Student: The target is a ubiquitin-like domain-containing protein from Saccharomycetales: MQLNLKSLTGANIKIEVEPKDTPADIKEMVQQKEGIPPEQQKLIWDGKQMDDNKTIEEYKISAGATLHLVLALRGGC

The starting antibody Fv, numbered sequentially along each chain, is: VH: EVKLVESGGGLVQPGGSLSLSCAASGFKLRIAVMTWVRQPPGKALEWLALINDKQDGETTEYSASVKGRFTISRDNSQSILYLQMNALRAEDSATYYCTRMRQKDNFIDYWGQGTTLTVSS VL: DIQMTQSPASLSVSVGETVTITCRATKNINKYLAWYQQKQGRSPQLLVYAADNLGDGVPSRFSGSGSGTQFSLRINSLQSEDFGNYYCQHTLYPPYTFGGGTKLEIK

The predicted pose of the binder on its target:
């Protein structure tokens, strides 16, 4: 299913996910497409930062949904 | 951790065929652009082929030296990349590397250990 | 197709020296250039991407520079583990051709 990632800069990134994908998988997709390391990414759904270990289906996210991508300062090594 | 492990190399006669495999782990193969690169003994690296991610339709590109003879493909559910090689020639003798290409800036971020093909009469 | 000319083909240098390797493209490739290191008997590894960004875990004694058609890889204060082969690759559009390589040897 296709999701939208929207950044604070207004960029909209379309990604293809499967129900068992996680926020960690999405962050890897963003790294592949945009070059942003996963540790610098925060994914927001329903106003809350997503748990990297929960699946898209566990969040009950539907096709066409928008996740918000927030870029964070690199924390740690 | 990302790992790429090639297998299937060996000794083949000119005109023969061989299929290489690359087992990928530590990432989901379907979201990656994957390539094959070869290196003849004592010579430079040569880019051969790529397969785009599933979102981009898994389209392929080939170098002129292998187009029509080699086919890149993959099985995303088994996380295996393939290179089917037909009409092999002596100049195809090389170590073959499975690689992952970062879509942003198109550089290779991971290389396998390589598998060696020898084509001799 | 874009061709990459790499020079020198080989260098013989001592530990502690500074080395510069160059790569020229037959077309403007902007900053779409990567550098790889291949130690004897090993697979290549990423050093630099997009002309001047260090790969993860690459020592700061390595630096890349250039844009357009002319590019350089610089190694400051050479270490014993830096000996091996170095390759540039353009990354603008397929075929993503490599340079001919530079062999870096102990003097």
């Amino acid at each position: 299913m296709q999701l939208n990632l929207k950044s604070l800069t207004g960029a909209n990134i379309k990604i293809e996910v499967e129900p068992k994908d996680t926020p960690a998988d999405i962050k890897e997709m963003v790294q592949q497409k945009e070059g942003i390391p996963p540790e610098q990414q925060k994914l927001i759904w329903d106003g809350k930062q997503m748990d990297d270990n929960k699946t898209i289906e566990e969040y009950k996210i539907s096709a066409g949904a928008t996740l918000h991508l927030v870029l964070a300062l690199r924390g740690g090594c | 951790e990302v790992k790429l492990v090639e297998s299937g190399g060996g000794l083949v006669q000119p005109g023969g065929s061989l299929s290489l495999s690359c087992a990928a782990s530590g990432f989901k193969l379907r979201i990656a652009v994957m390539t094959w690169v070869r290196q003849p003994p004592g010579k430079a690296l040569e880019w051969l082929a790529l397969i785009n991610d599933k979102q981009d339709g898994e389209t392929t590109e080939y170098s002129a030296s292998v187009k029509g003879r080699f086919t890149i493909s993959r099985d995303n559910s088994q996380s295996i990349l393939y290179l089917q090689m037909n009409a092999l020639r002596a100049e195809d003798s090389a170590t073959y590397y499975c690689t992952r290409m970062r879509q942003k800036d198109n550089f290779i971020d991971y290389w396998g250990q390589g598998t060696t093909l020898t084509v001799s009469s | 197709d874009i061709q990459m000319t790499q020079s020198p083909a080989s260098l013989s240098v001592s530990v502690g020296e500074t080395v510069t390797i160059t790569c020229r493209a037959t077309k403007n490739i902007n900053k779409y250039l990567a550098w790889y290191q291949q130690k004897q008997g090993r697979s290549p590894q990423l050093l630099v991407y997009a002309a001047d960004n260090l790969g993860d875990g690459v020592p700061s004694r390595f630096s890349g520079s250039g844009s357009g058609t002319q590019f350089s890889l610089r190694i400051n204060s050479l270490q014993s583990e830096d000996f091996g082969n170095y390759y540039c690759q353009h990354t603008l559009y397929p075929p993503y051709t490599f340079g001919g390589g530079t062999k870096l040897e102990i003097k």

Where do they meet?

Tutor: The heavy-chain CDRs cover the target's strand from Lys14 to Val17, the loop carrying Glu18 and Asp21, and the helix from Asp25 to Glu34, capped by Gly35. All structures and shifts in binding here are computed, with none measured. Each mutant is compared with the template, the best design so far.

Student: Is heavy I31M with M101H and K104N an upgrade?

Tutor: No, a large predicted downgrade. In the template, heavy Ile31 packs on target Glu28 and Met29, heavy Met101 grazes target Gln32, and heavy Lys104 lies against target Glu34 and Gly35. The mutant has no reliable pose, and no single change can be blamed.

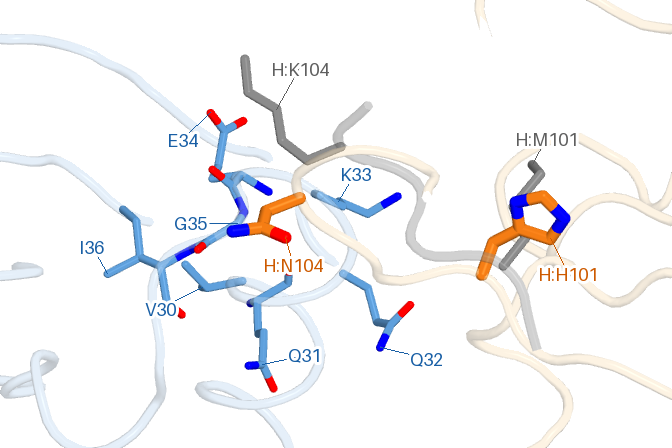
Heavy K104N and M101H overlaid on the template's pose near target Gln32 to Gly35, with old side chains gray, new ones orange and target residues blue. Here and below, any dashes link polar atoms that lie close in one sampled model; the text counts only contacts that most of the models share.

Student: Should heavy R100N go into affinity maturation?

Tutor: No; it is predicted to undermine binding severely. Heavy Arg100 forms a salt bridge with target Glu28, which a short, neutral asparagine cannot replace. That may be why no convincing pose emerges.

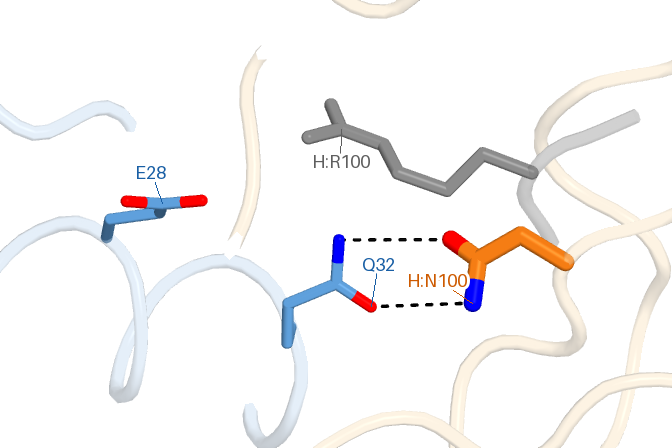
Heavy R100N with target Glu28 and Gln32.

Student: Does heavy K28E make this a weaker binder?

Tutor: Yes, much weaker in the prediction. Heavy Lys28 pairs with target Asp21 and Asp25. The mutant's placement is uncertain, but glutamate would presumably turn that attraction into repulsion.

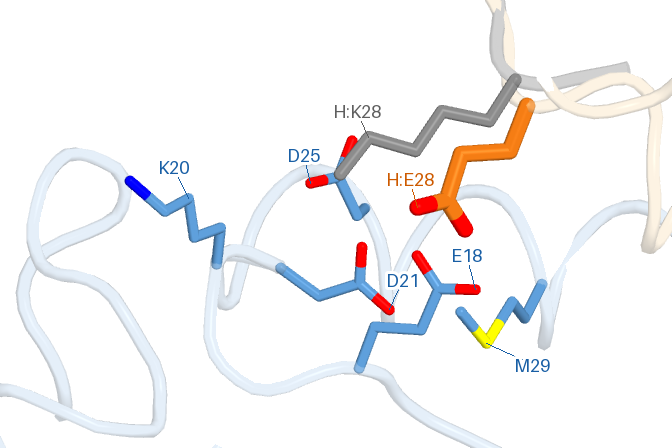
Heavy K28E overlaid on the template's pose near target Asp21 and Asp25.

Student: What is the expected outcome of heavy D53E?

Tutor: Probably diminished binding. Heavy Asp53 makes a salt bridge with target Lys33. Glutamate keeps the charge yet yields no dependable pose, so side-chain length may matter too.

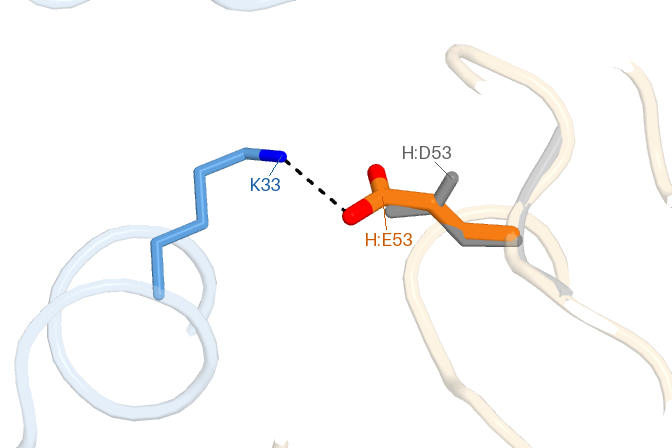
Heavy D53E with target Lys33.

Student: Would you tag heavy I31E as better, worse or a tie?

Tutor: Far worse, as modelled. The pose is unresolved, but swapping isoleucine for an acid likely spoils the packing on target Met29 and puts like charge beside target Glu28.

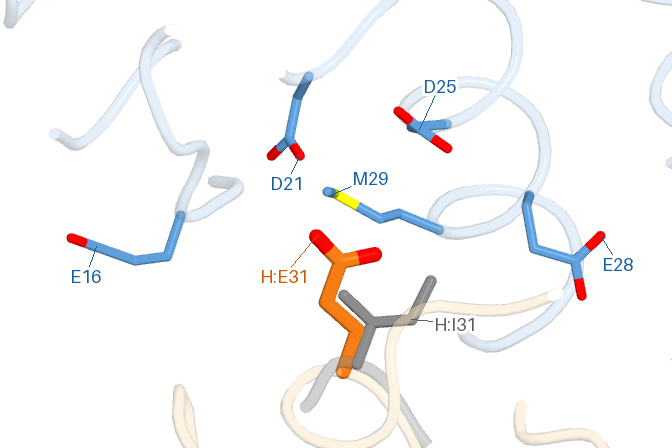
Heavy I31E overlaid on the template's pose near target Glu28 and Met29.

Student: How should heavy R102V fare relative to the template?

Tutor: Binding is likely impaired. Heavy Arg102 rests on target Gln31 and Gln32. Short, branched valine may lack the reach, though there is no trustworthy pose to check.

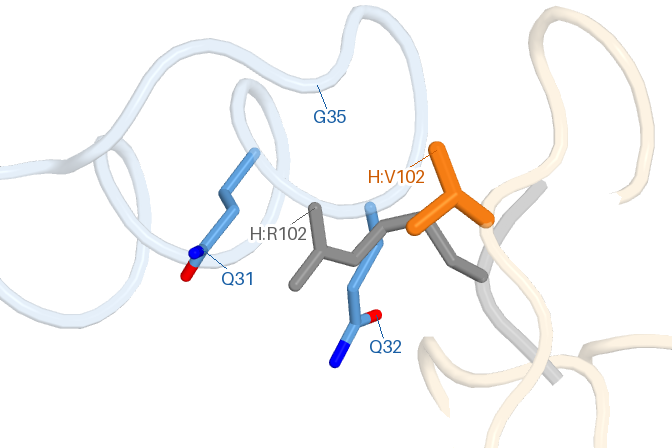
Heavy R102V with target Gln31, Gln32 and Gly35.

Student: Is heavy R30A with D53H and D109K an upgrade?

Tutor: No, a steep computed downgrade, without a settled pose. The changes remove the charges by which heavy Arg30 pairs with target Glu18 and Asp21, and heavy Asp53 with target Lys33. They also reverse the charge of heavy Asp109, which brushes target Gln32. Any of these could contribute.

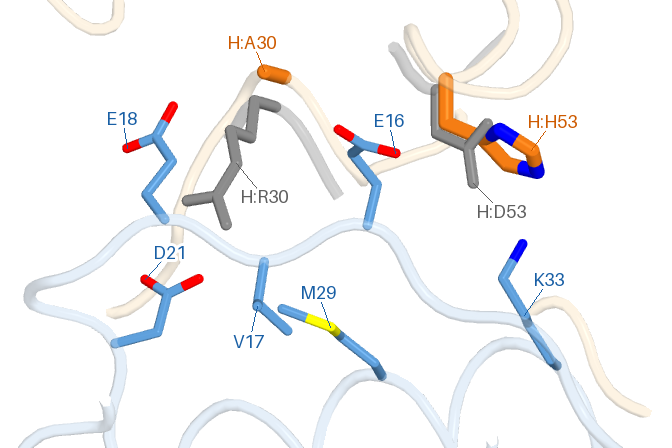
Heavy R30A and D53H overlaid on the template's pose near target Glu18, Asp21 and Lys33.

Student: Should heavy K28Y with R30K and R100A go forward?

Tutor: No; the set seems to undermine predicted binding. The pose shifts. Heavy Tyr28 hydrogen-bonds to target Asp25 and Gln32 and packs on target Glu28 and Met29, but lysine's salt bridges are gone. Heavy Lys30 keeps target Glu18 but loses Asp21, and heavy Ala100 has no lasting contact. The new packing apparently cannot repay the lost charge pairs.

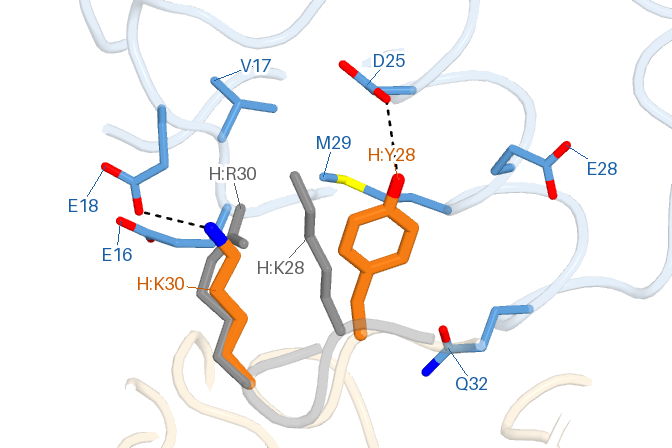
Heavy K28Y and R30K near target Glu18, Asp25 and Glu28, with the template laid onto the new pose.

Student: I wonder whether heavy N106R weakens binding.

Tutor: It is predicted to be stronger, in fact, and becomes the template. Neither residue at this CDR-H3 position touches the target steadily, so contacts don't explain the gain.

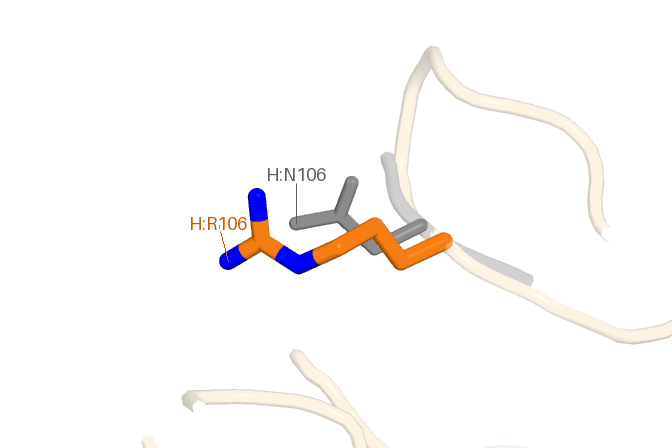
Heavy N106R, with no target residue close enough to draw.

Student: What do you expect from heavy D109E?

Tutor: Probably improved binding, so it joins heavy N106R in the template. Aspartate only skims target Gln32, whereas glutamate hydrogen-bonds to it. The extra methylene plausibly brings the carboxylate within reach of the amide.

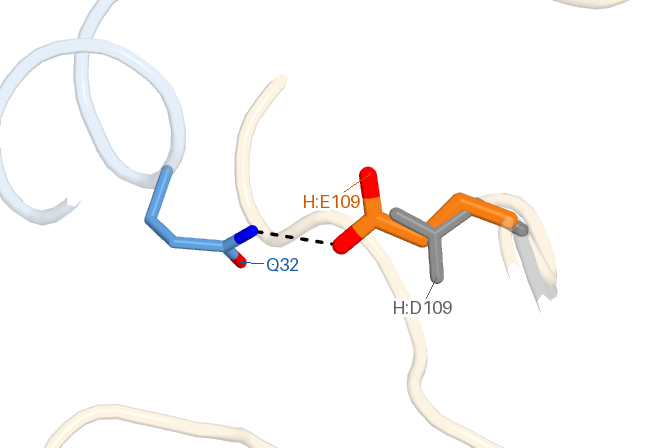
Heavy D109E with target Gln32.

Student: Better, worse or a tie for heavy R30K with R102Y and K104D?

Tutor: Much worse by prediction, with no clear pose. Heavy Arg30's salt bridges and heavy Arg102's packing are both at risk, and heavy Asp104 would put an acid where lysine lies against target Glu34. Their effects cannot be separated.

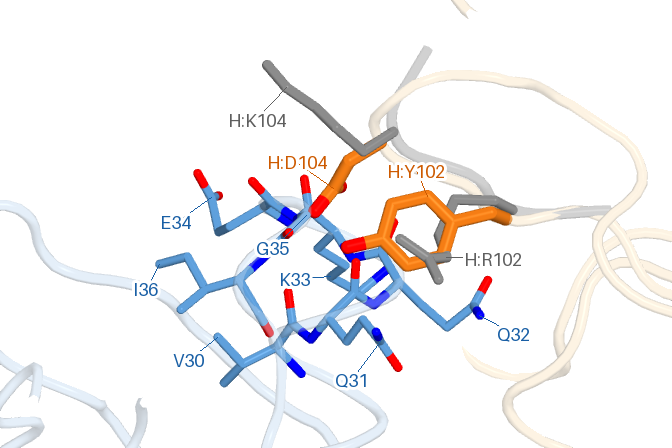
Heavy K104D and R102Y overlaid on the template's pose near target Gln31 to Gly35.

Student: Where does heavy R100Q stand against the template?

Tutor: Its binding is likely impaired. Glutamine gives up the salt bridge to target Glu28 and merely grazes target Gln32, which also loses its hydrogen bond from heavy Glu109. Heavy Asp56 picks up a salt bridge with target Lys33, apparently too little compensation. As with asparagine, polarity seems a poor substitute for charge.

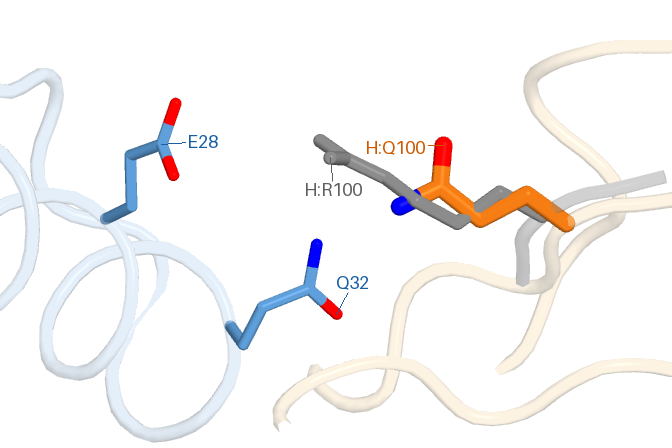
Heavy R100Q with target Glu28 and Gln32.

Student: Is heavy F27Y with D56R and R100T an upgrade?

Tutor: No, a major downgrade in the model. Heavy Tyr27 gains packing on target Glu28 and a hydrogen bond to target Gln32, but heavy Arg56 and Thr100 hold no steady contact. The salt bridges from heavy Arg100 and Asp53 disappear, as do hydrogen bonds from heavy Gln103 and Glu109. These losses could mask any benefit from tyrosine.

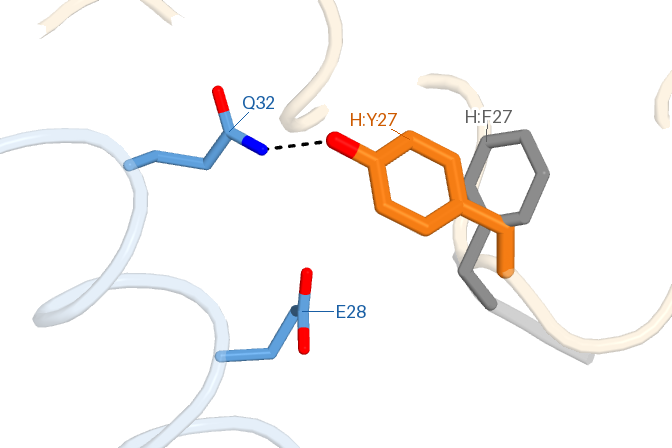
Heavy F27Y with target Glu28 and Gln32.

Student: Does heavy G26R with F27M and Q55R belong in affinity maturation?

Tutor: No; predicted binding falls. Heavy positions 26 and 27 make little or no contact before or after. Heavy Gln55 hydrogen-bonds to the target backbone at Lys14 and Glu16. Arginine keeps the Lys14 bond but loses the other, stops packing on target Ile15, and brings positive charge near target Lys33. That is a plausible cause, though not an isolated one.

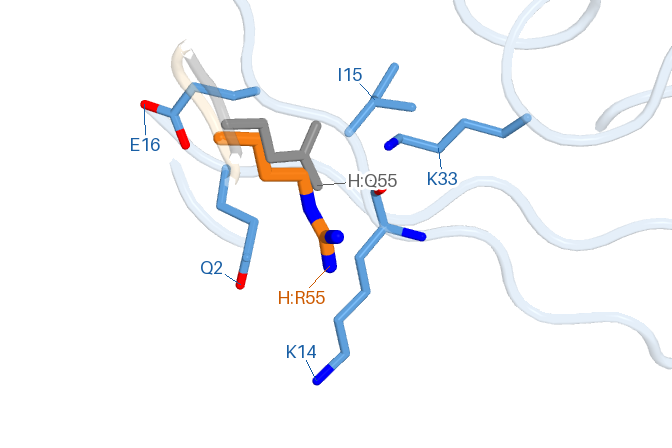
Heavy Q55R with target Lys14, Ile15, Glu16 and Lys33.

Student: Might heavy G26L with M101Q and D105N make a weaker binder?

Tutor: No, a stronger one by prediction, and all three enter the template. Heavy positions 26 and 105 still make no steady contact, and heavy Gln101 brushes target Gln32 as methionine does. Heavy Gln103 gains backbone hydrogen bonding with target Gln32, so CDR-H3 may sit better, but no one change earns the credit.

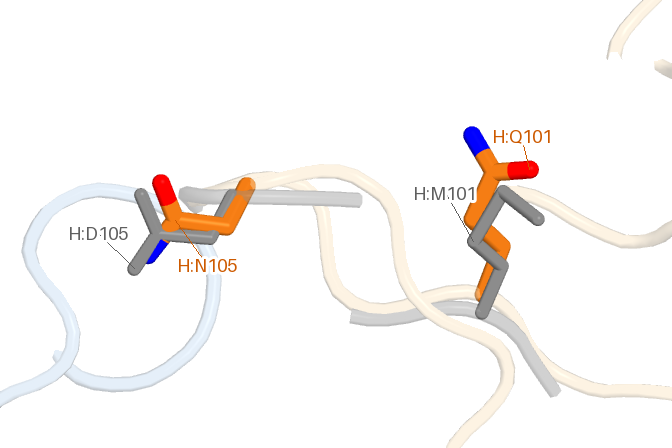
Heavy M101Q and D105N, with no target residue close enough to draw.

Student: What is the expected outcome of light L33V?

Tutor: Probably unchanged binding, so the template keeps leucine. Neither side chain at this CDR-L1 position engages the target consistently.

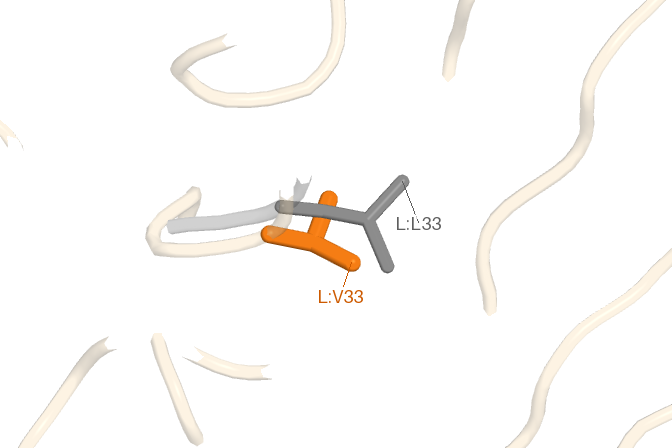
Light L33V, with no target residue close enough to draw.

Student: How would you tag heavy I31T?

Tutor: Far worse, according to the prediction. Threonine still packs on target Met29 but loses target Glu28. Heavy Gln103 also loses a backbone hydrogen bond to target Gln32, while gaining packing on target Lys33. Together with the glutamate mutant, this suggests the spot needs isoleucine's nonpolar bulk.

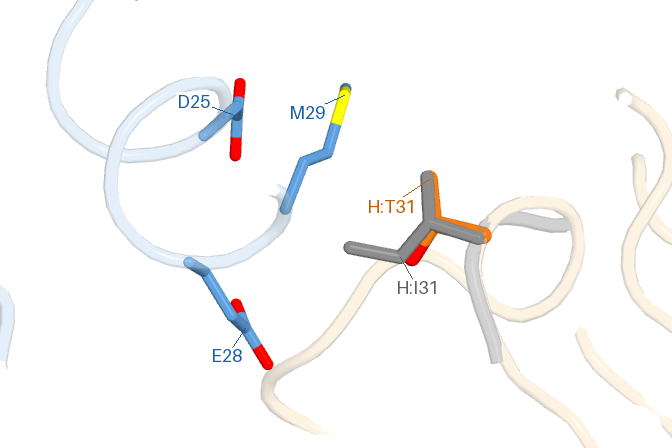
Heavy I31T with target Asp25, Glu28 and Met29.

Student: Which design comes out best overall?

Tutor: The one carrying heavy G26L, M101Q, D105N, N106R and D109E. It is predicted to bind far better than the start, with moderate confidence in the interface: VH: EVKLVESGGGLVQPGGSLSLSCAASLFKLRIAVMTWVRQPPGKALEWLALINDKQDGETTEYSASVKGRFTISRDNSQSILYLQMNALRAEDSATYYCTRQRQKNRFIEYWGQGTTLTVSS VL: DIQMTQSPASLSVSVGETVTITCRATKNINKYLAWYQQKQGRSPQLLVYAADNLGDGVPSRFSGSGSGTQFSLRINSLQSEDFGNYYCQHTLYPPYTFGGGTKLEIK

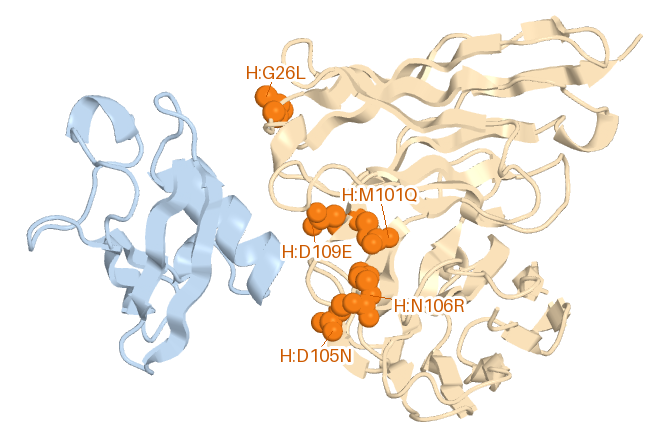
The whole final complex, target pale blue and binder pale orange, with side chains that differ from the start as orange spheres.

Student: So what does this target want from a binder?

Tutor: The predictions favor positive charges facing its acidic patch: heavy Lys28 at target Asp21 and Asp25, heavy Arg100 at target Glu28 and, judging only from combined changes, heavy Arg30 at target Glu18 and Asp21. Amid these, they favor nonpolar heavy Ile31 on target Glu28 and Met29, while target Lys33 suits the short acid heavy Asp53.

Around target Gln32, they favor long heavy Arg102 for packing and heavy Glu109 for a hydrogen bond. The best design also keeps heavy Gln103 and Lys104 bonded to the helix's backbone, and heavy Gln55 to the strand's. The modelled gains come from positions with little or no initial contact, mostly in CDR-H3.

They argue against acids at heavy 28 or 31, threonine at heavy 31, neutral residues at heavy 100, a longer acid at heavy 53 and valine at heavy 102.